Engineer: What is the target, and where does the binder sit?

Analyst: The target is holo-[acyl-carrier-protein] synthase from Streptococcus pneumoniae serotype 4. The binder, an antibody Fv, sits over a loop and its flanking helices, beside a turn between strands. All structures and outcomes here are computed predictions, not laboratory measurements.

Engineer: The target sequence is: MIVGHGIDIEELASIESAVTRHEGFAKRVLTAQEMERFTSLKGRRQIEYLAGRWSAKEAFSKAMGTGISKLGFQDLEVLNNERGAPYFSQAPFSGKIWLSISHTDQFVTASVILEENHES

The starting binder is: VH: EVQLVQSGAEVKKPGSSVKVSCKASGYTFTIYIISWVRQAPGQGLEWMGEIDPAIGKAYYAQKFQGRVTITADESTSTAYMELSSLRSEDTAVYYCARFGYGDSGLAYWGQGTLVTVSS VL: NFMLTQPHSVSESPGKTVTISCTRSSGSIGRDGVQWYQQRPGSAPTTVIYRNTERPSGVPDRFSGSIDSSSNSASLTISGLKTEDEADYYCQSIDFDTNDVVFGGGTKLTVL

Computed backbone of the complex, before any changes:
Amino acid sequence: MIVGHGIDIEELASIESAVTRHEGFAKRVLTAQEMERFTSLKGRRQIEYLAGRWSAKEAFSKAMGTGISKLGFQDLEVLNNERGAPYFSQAPFSGKIWLSISHTDQFVTASVILEENHES
Amino acid sequence: EVQLVQSGAEVKKPGSSVKVSCKASGYTFTIYIISWVRQAPGQGLEWMGEIDPAIGKAYYAQKFQGRVTITADESTSTAYMELSSLRSEDTAVYYCARFGYGDSGLAYWGQGTLVTVSS
Amino acid sequence: NFMLTQPHSVSESPGKTVTISCTRSSGSIGRDGVQWYQQRPGSAPTTVIYRNTERPSGVPDRFSGSIDSSSNSASLTISGLKTEDEADYYCQSIDFDTNDVVFGGGTKLTVL
Repeated sequence: MIVGHGIDIEELASIESAVTRHEGFAKRVLTAQEMERFTSLKGRRQIEYLAGRWSAKEAFSKAMGTGISKLGFQDLEVLNNERGAPYFSQAPFSGKIWLSISHTDQFVTASVILEENHES
Repeated sequence: EVQLVQSGAEVKKPGSSVKVSCKASGYTFTIYIISWVRQAPGQGLEWMGEIDPAIGKAYYAQKFQGRVTITADESTSTAYMELSSLRSEDTAVYYCARFGYGDSGLAYWGQGTLVTVSS
Repeated sequence: NFMLTQPHSVSESPGKTVTISCTRSSGSIGRDGVQWYQQRPGSAPTTVIYRNTERPSGVPDRFSGSIDSSSNSASLTISGLKTEDEADYYCQSIDFDTNDVVFGGGTKLTVL
């Protein structure tokens, strides 16, 4: 049973500006493991990675419906599985979390669906 | 300690293919991009392309698009570069190199693999 | 894509200072980071400068990197030249949009 859905869209230019203007912005958004990956990337792909993780974490917060003040970015971690697809490796939800991230040259978007095995 | 160990030198005929291996150790293979760079005798460094093992996606320099294939095998922590339709101009030392932590550029280099193309 | 242009060769006497330039044809130098590599004959390149000005551990402080926005160029400066500094030097940056790695043509440093 689907119990939540959230989406988020971000401008890549806004994320790039945040990294440039605010020392430690990426470190506040990314876990240590995500940060290691971030620093191994370069150019536009580095910004897309950060924007994608930001968008995924925002979409998760919306799907939970609890307000983002109760969730920190460090409580959420998004890694890639063996097929290269993004997934939440760390999140305060015990059911299935479905994640998709897509981007253009200008925007990134993420969609999160929360699903519980529950008979009603 | 991060190490990149490449396969041995090869002698090839024009029109054939070569596949060079690069075995990585000392780090989590899927976190870092591996680039391939070649150097013809007496010439400069030339970037050929790279692979992101985390997502299994390769990217190629325009010059080599259609002739080069870069792959990775996570189970053996090994990257591969295959160059097809070899010409005498492809005689070079071929390097694999890994990006370093913290935007440090190409911090780790393999020992190089000499590929000689002659008839 | 942009190009990175280096002088073909430079030479200087032991104990002196040499500067190797790296001029970018389009887009701002240094925005995407400039690396410098040293390559001795028969060996793989090694990093001497990254992110425009940073030295890896083990690289002597007589190696320094700088950016000149007015000429759109990066420079590698080696002070107190030693005969062991005789090598080829390459600058490198990336194309932000394509993620291509771009090398300069290389500079042969001779220590006379």

How do we refer to the residues?

Analyst: H: and L: mark the binder's heavy and light chains, numbered sequentially rather than by an antibody scheme. Residues without a prefix are the target's. Each variant is built on, and compared with, the best design so far, called the parent sequence.

Engineer: H:A54, in CDR-H2, only grazes R37, N80, N81 and G84. Is H:A54->E an upgrade?

Analyst: No, it is predicted to be more of a sidegrade and is not kept. The longer glutamate rests against R37 and N80 but forms no salt bridge, while H:I55 loses contact with G84. The gains and losses may cancel.

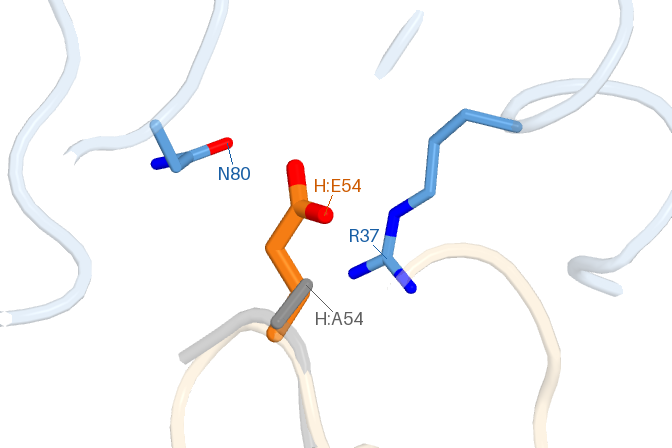
H:A54->E beside R37 and N80, with the old side chain gray, the new one orange and target residues blue. Each close-up shows one of several predicted models, with close polar atoms joined by dashes; the text counts only contacts that most of the models share.

Engineer: H:Y59, also in CDR-H2, lies against R45. Does the binder attach better after H:Y59->D?

Analyst: No, it is modelled to attach about as before, so the tyrosine stays. The aspartate and H:D52 both form salt bridges to R45, but H:E50 loses its own, and R45 ends up near the positive H:K57. The arginine seems to trade partners without a net benefit.

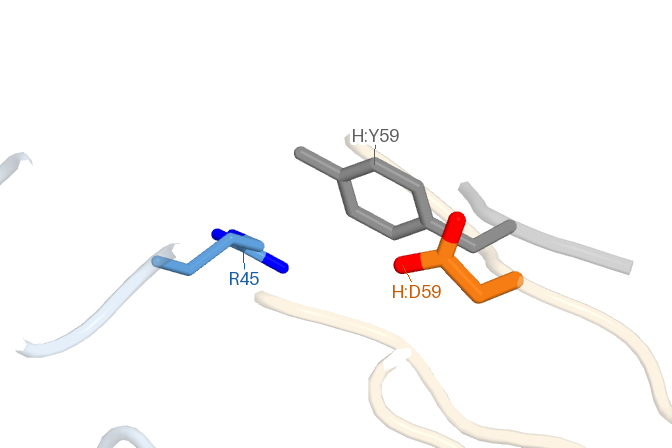
H:Y59->D with the target's R45.

Engineer: H:A54 has only glancing contacts, and nearby H:G56 has no steady one. Does H:A54->Q + H:G56->R weaken or strengthen the grip?

Analyst: It strengthens the predicted grip, and this variant becomes the parent sequence. H:Q54 fits against R37 and N80 and hydrogen-bonds to R37, while H:R56 hydrogen-bonds to the backbone of E82. Longer polar side chains plausibly span a gap the small residues leave open, though neither edit can take the credit alone.

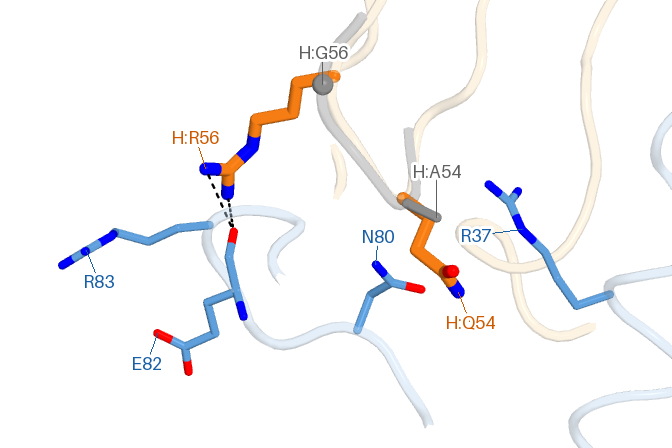
H:A54->Q + H:G56->R with R37, N80, E82 and R83.

Engineer: H:D52, in CDR-H2, forms a salt bridge with R37. What happens to affinity with H:D52->W?

Analyst: Predicted affinity falls sharply, and the edit is dropped. The binder can no longer be placed reliably, so its new contacts are unknown. A bulky, neutral ring probably both removes the charge pairing and crowds the site.

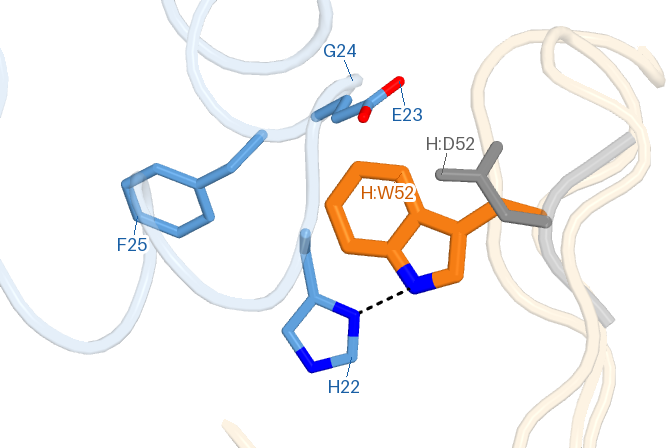
H:D52->W, with the old binder laid onto the new pose and the target's H22, E23, G24 and F25 drawn.

Engineer: In CDR-L3, H:D52's distant partner in the interface, L:F96, nestles against E16, G43, R44 and I47, with a backbone-to-backbone hydrogen bond to R44. Tell me plainly whether L:F96->K helps or harms.

Analyst: It harms predicted binding. The lysine merely brushes R44, and the packing and that backbone bond disappear. A flexible, positive chain is probably a poor substitute for a broad ring beside an arginine and an isoleucine.

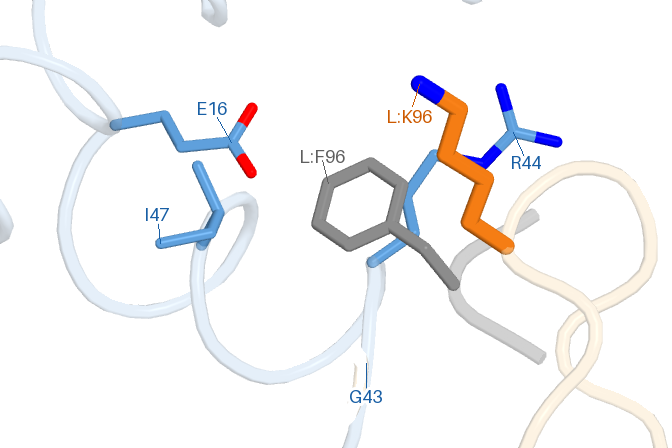
L:F96->K among E16, G43, R44 and I47.

Engineer: H:D52->E keeps the negative charge that pairs with R37. Is it an upgrade?

Analyst: No, a predicted downgrade. The glutamate bridges to both R37 and R45 and touches L41. However, H:I31 and H:Q54 lose their hydrogen bonds to R37, and H:E50 loses its bridge to R45. The extra length appears to upset the surrounding network even with the charge preserved.

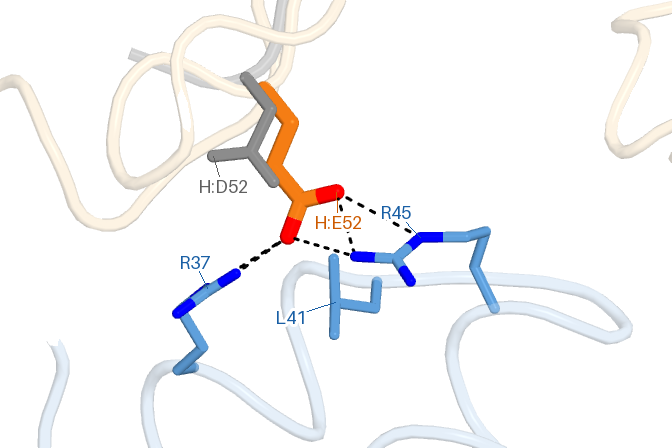
H:D52->E with R37, L41 and R45.

Engineer: H:Y32, in CDR-H1, touches E36 and S40 and hydrogen-bonds to E36, while H:Y59 leans on R45. Does the binder attach better after H:Y32->H + H:Y59->E?

Analyst: No, the expected attachment is about as before, and neither edit is kept. The histidine holds on to S40 but not E36, and the glutamate hardly reaches R45, which switches from H:E50 to H:D52. A new hydrogen bond from H:R56 to the R83 backbone may offset some of the losses.

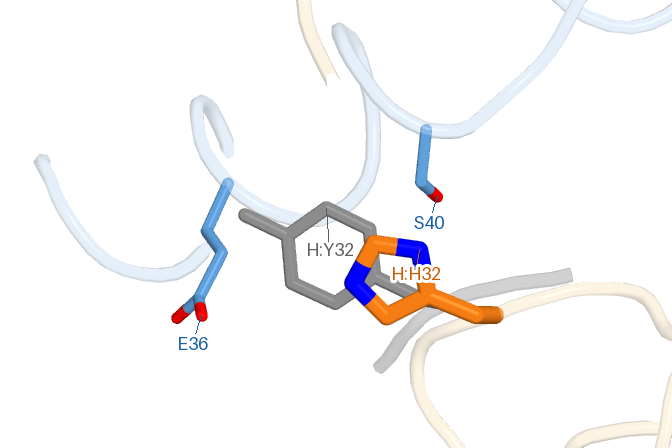
H:Y32->H beside E36 and S40.

Engineer: H:I55, in CDR-H2, sits against G84. Does H:I55->D weaken or strengthen the grip?

Analyst: It weakens the modelled grip. The aspartate scarcely meets G84, and R37 loses its hydrogen bond from H:Q54 and its packing with H:I31. Glycine offers a carboxylate no charged partner, so a nonpolar side chain likely suits this spot better.

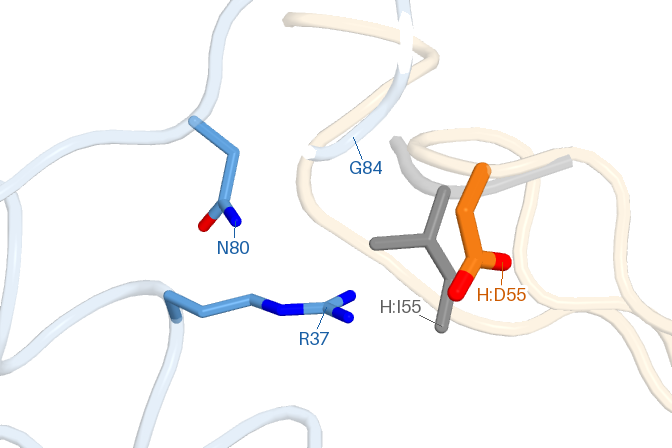
H:I55->D with R37, N80 and G84.

Engineer: H:D103, in CDR-H3, hydrogen-bonds to Q46. What happens to affinity with H:D103->N?

Analyst: Computed affinity rises, and the edit joins the parent sequence. The asparagine keeps the bond to Q46, and its backbone pairs with that of T39. A neutral amide of similar size may let the loop settle more easily. The aspartate makes the same backbone bond in the starting design, though, so that bond is an incomplete explanation.

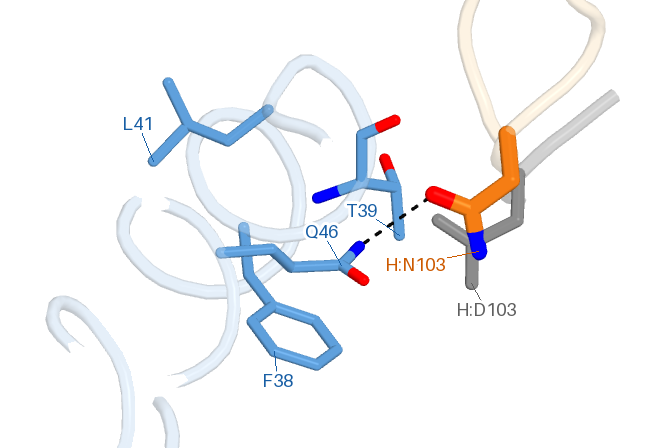
H:D103->N with F38, T39, L41 and Q46.

Engineer: H:T30, in CDR-H1, skims R37, and H:G102, in CDR-H3, hydrogen-bonds to T39 through its backbone. Does H:T30->Y + H:G102->E help or harm?

Analyst: Neither, really, in the prediction, so the parent sequence stands. H:Y30 still only skims R37, and H:E102 keeps the backbone bond. H:Y101 picks up contact with T39, but the added side chains seem to find little to hold.

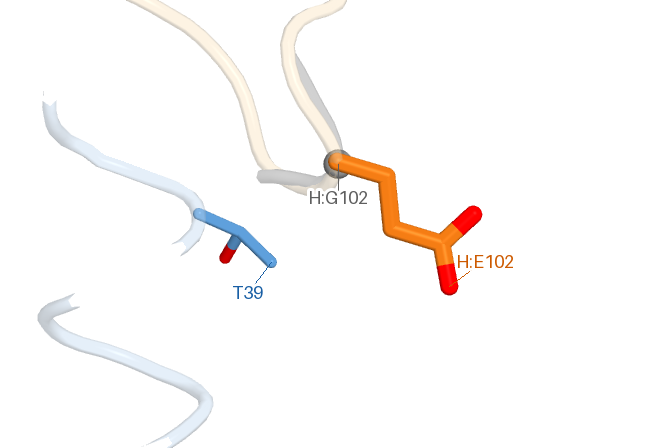
H:G102->E beside T39.

Engineer: With H:T30 at the fringe of R37 and H:Y59 against R45, is H:T30->E + H:Y59->M an upgrade?

Analyst: No, a computed downgrade. The glutamate stays marginal to R37, and the methionine makes little contact with R45. That arginine loses its packing with L:N99 and lies near H:K57, while L:R31 loses a salt bridge to E16. Similar shifts around R45 accompany the harmless H:Y59->D, so the cause is unclear, and neither edit can be singled out.

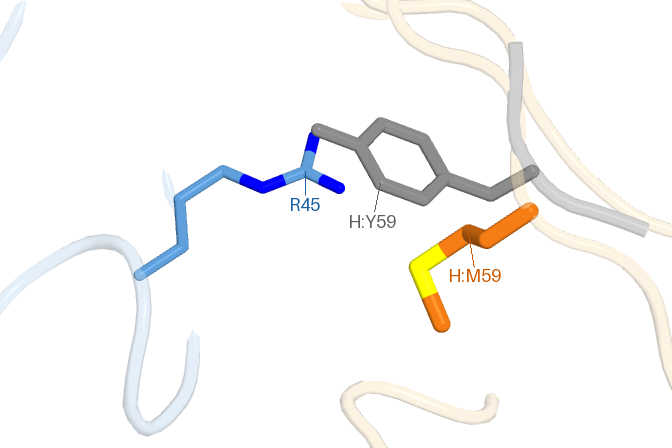
H:Y59->M beside R45.

Engineer: H:Q54 touches R37 and N80 and hydrogen-bonds to R37. Does the binder attach better after H:Q54->E?

Analyst: No, it is predicted to attach less well. Glutamate keeps the packing but loses the hydrogen bond, and again forms no salt bridge. CDR-H3 also loses bonds to T39 and Q46. Since glutamate is no better than alanine either, an actual hydrogen bond seems to count for more here than an opposite charge nearby.

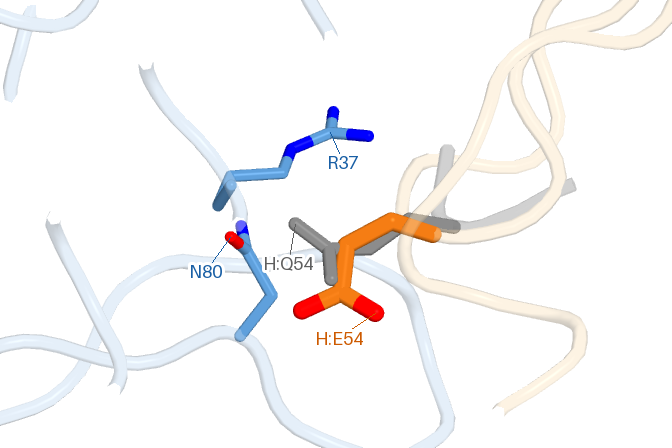
H:Q54->E with R37 and N80.

Engineer: L:F96 covers E16, G43, R44 and I47. In the same loop, L:N99 lies against K42 and R45 and hydrogen-bonds with K42 and the R44 backbone. Does L:F96->I + L:N99->D weaken or strengthen the grip?

Analyst: It weakens the expected grip. The aspartate gains a salt bridge to R45 and bonds to the R44 and R45 backbones, but the isoleucine retains only G43. The salt bridges from L:D97 to R44 and L:R31 to E16 also go. Losing the ring is a plausible cause, given the lysine result, but the effect of L:N99->D alone is unknown.

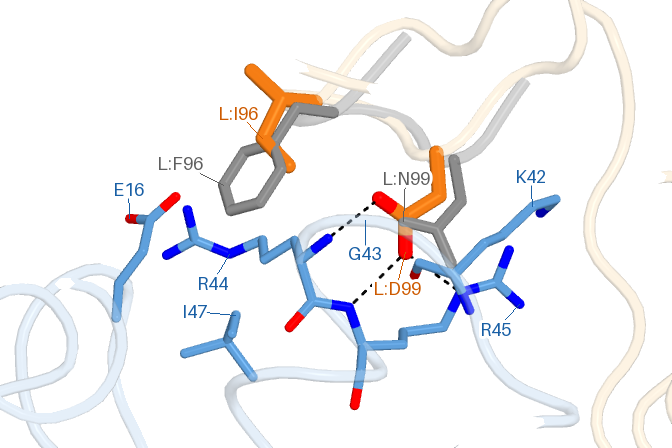
L:F96->I + L:N99->D with E16, K42, G43, R44, R45 and I47.

Engineer: H:Y101, in CDR-H3, rests on E36. What happens to affinity with H:Y101->I?

Analyst: Modelled affinity falls. The isoleucine meets T39 instead, and H:G102 now bonds to the T39 backbone. H:Y32 loses its packing against E36, and H:N103 its bond to Q46. A branched, wholly nonpolar side chain may be ill suited to this polar patch.

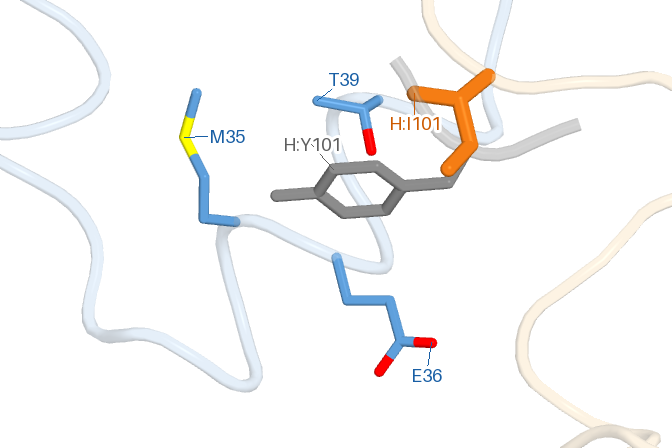
H:Y101->I with M35, E36 and T39.

Engineer: H:I31, in CDR-H1, presses against E36, and its backbone hydrogen-bonds to R37 and S40. Tell me whether H:I31->Y helps or harms.

Analyst: It harms computed binding. The tyrosine reaches Q33 with packing and a hydrogen bond and keeps the E36 and S40 contacts, but the backbone bond to R37 is lost. L:N99 also gives up contacts with K42. The larger ring may shift how the whole binder sits.

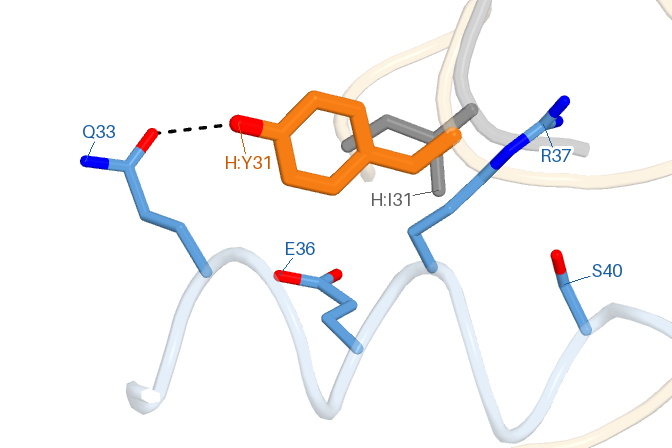
H:I31->Y with Q33, E36, R37 and S40.

Engineer: L:F96 spans E16, G43, R44 and I47. Is the smaller, polar L:F96->T an upgrade?

Analyst: No, a predicted downgrade. Threonine only grazes G43 and R44, the backbone bond to R44 is gone, and L:D97 loses its salt bridge. Every replacement here loses that backbone bond, which suggests that the ring both covers the patch and holds the loop in position.

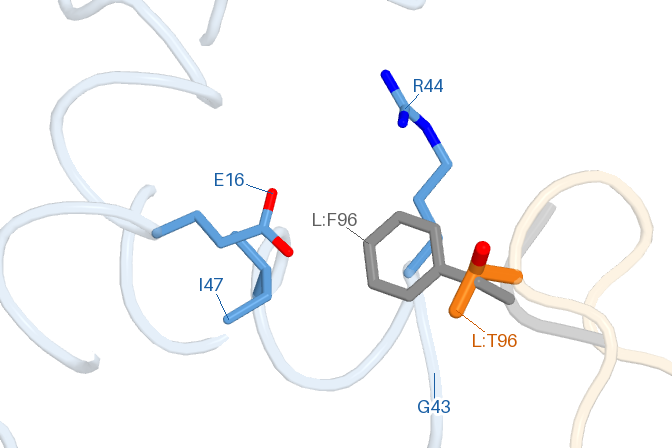
L:F96->T among E16, G43, R44 and I47.

Engineer: H:E50, in CDR-H2, forms a salt bridge with K42. Does the binder attach better after H:E50->D?

Analyst: No, predicted attachment is much as before, and glutamate stays. The shorter acid still pairs with K42, which loses contacts with L:N99 and gains one with L:V101. The flexible lysine can probably adjust to either length.

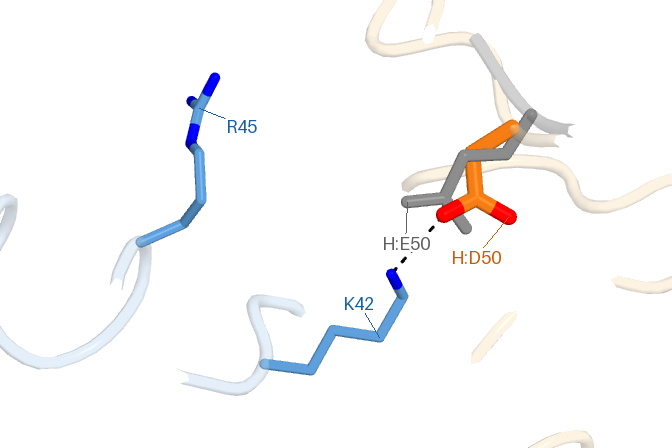
H:E50->D with K42 and R45.

Engineer: H:Y101 still rests on E36 in the parent sequence. Does H:Y101->R weaken or strengthen the grip?

Analyst: It slightly strengthens the predicted grip and is carried forward. The arginine only brushes T39, and the changes at H:Y32, H:G102 and H:N103 match those seen with isoleucine, so the contacts do not explain the difference. Arginine may be more comfortable in water or feel a distant attraction to E36, but no salt bridge appears.

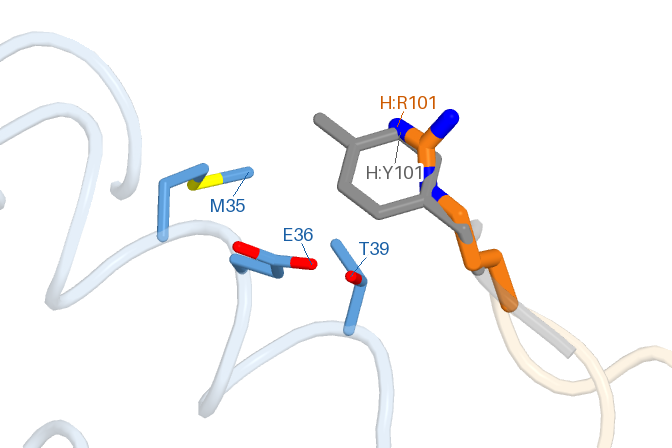
H:Y101->R with M35, E36 and T39.

Engineer: Which design comes out best overall?

Analyst: The one carrying H:A54->Q + H:G56->R + H:Y101->R + H:D103->N. It is predicted to bind far better than the start, and its interface is modelled with confidence.

Its sequence is: VH: EVQLVQSGAEVKKPGSSVKVSCKASGYTFTIYIISWVRQAPGQGLEWMGEIDPQIRKAYYAQKFQGRVTITADESTSTAYMELSSLRSEDTAVYYCARFGRGNSGLAYWGQGTLVTVSS VL: NFMLTQPHSVSESPGKTVTISCTRSSGSIGRDGVQWYQQRPGSAPTTVIYRNTERPSGVPDRFSGSIDSSSNSASLTISGLKTEDEADYYCQSIDFDTNDVVFGGGTKLTVL

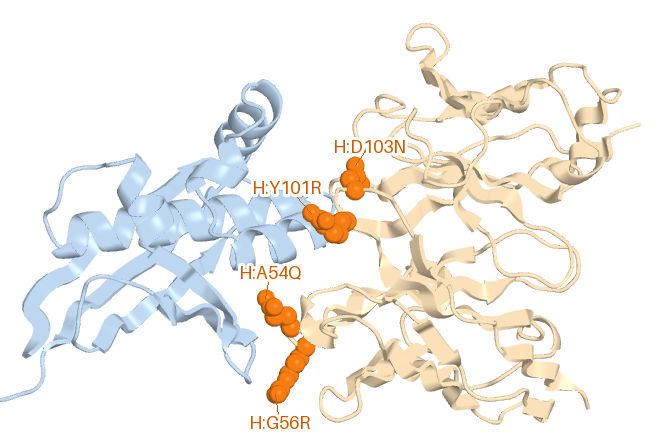
The whole final complex, with the target pale blue, the binder pale orange and the side chains that differ from the start as orange spheres.

Engineer: What does this target want from a binder?

Analyst: The predictions favor well-placed acids facing its basic stretch: H:D52 at R37, H:E50 at K42 and R45, and L:D97 at R44. H:52 prefers the short aspartate, whereas H:50 accepts either acid. Around these they favor nonpolar packing, with the ring of L:F96 over G43, R44 and I47, and isoleucine at H:31 and H:55. H:F99, L:I94 and L:N99 surround K42, though none is tested alone.

They also favor neutral amides over acids at H:54 and H:103, with H:Q54 accompanied by H:R56 reaching the E82 backbone, and they lean slightly toward arginine at H:101. H:59 tolerates an acid without gaining from it.

They disfavor extra length or bulk at H:52, tyrosine at H:31, aspartate at H:55, isoleucine at H:101 and loss of the ring at L:96. Although the site is rich in positive charge, no variant that adds an acid improves predicted binding, and a new salt bridge often comes at the cost of an existing one.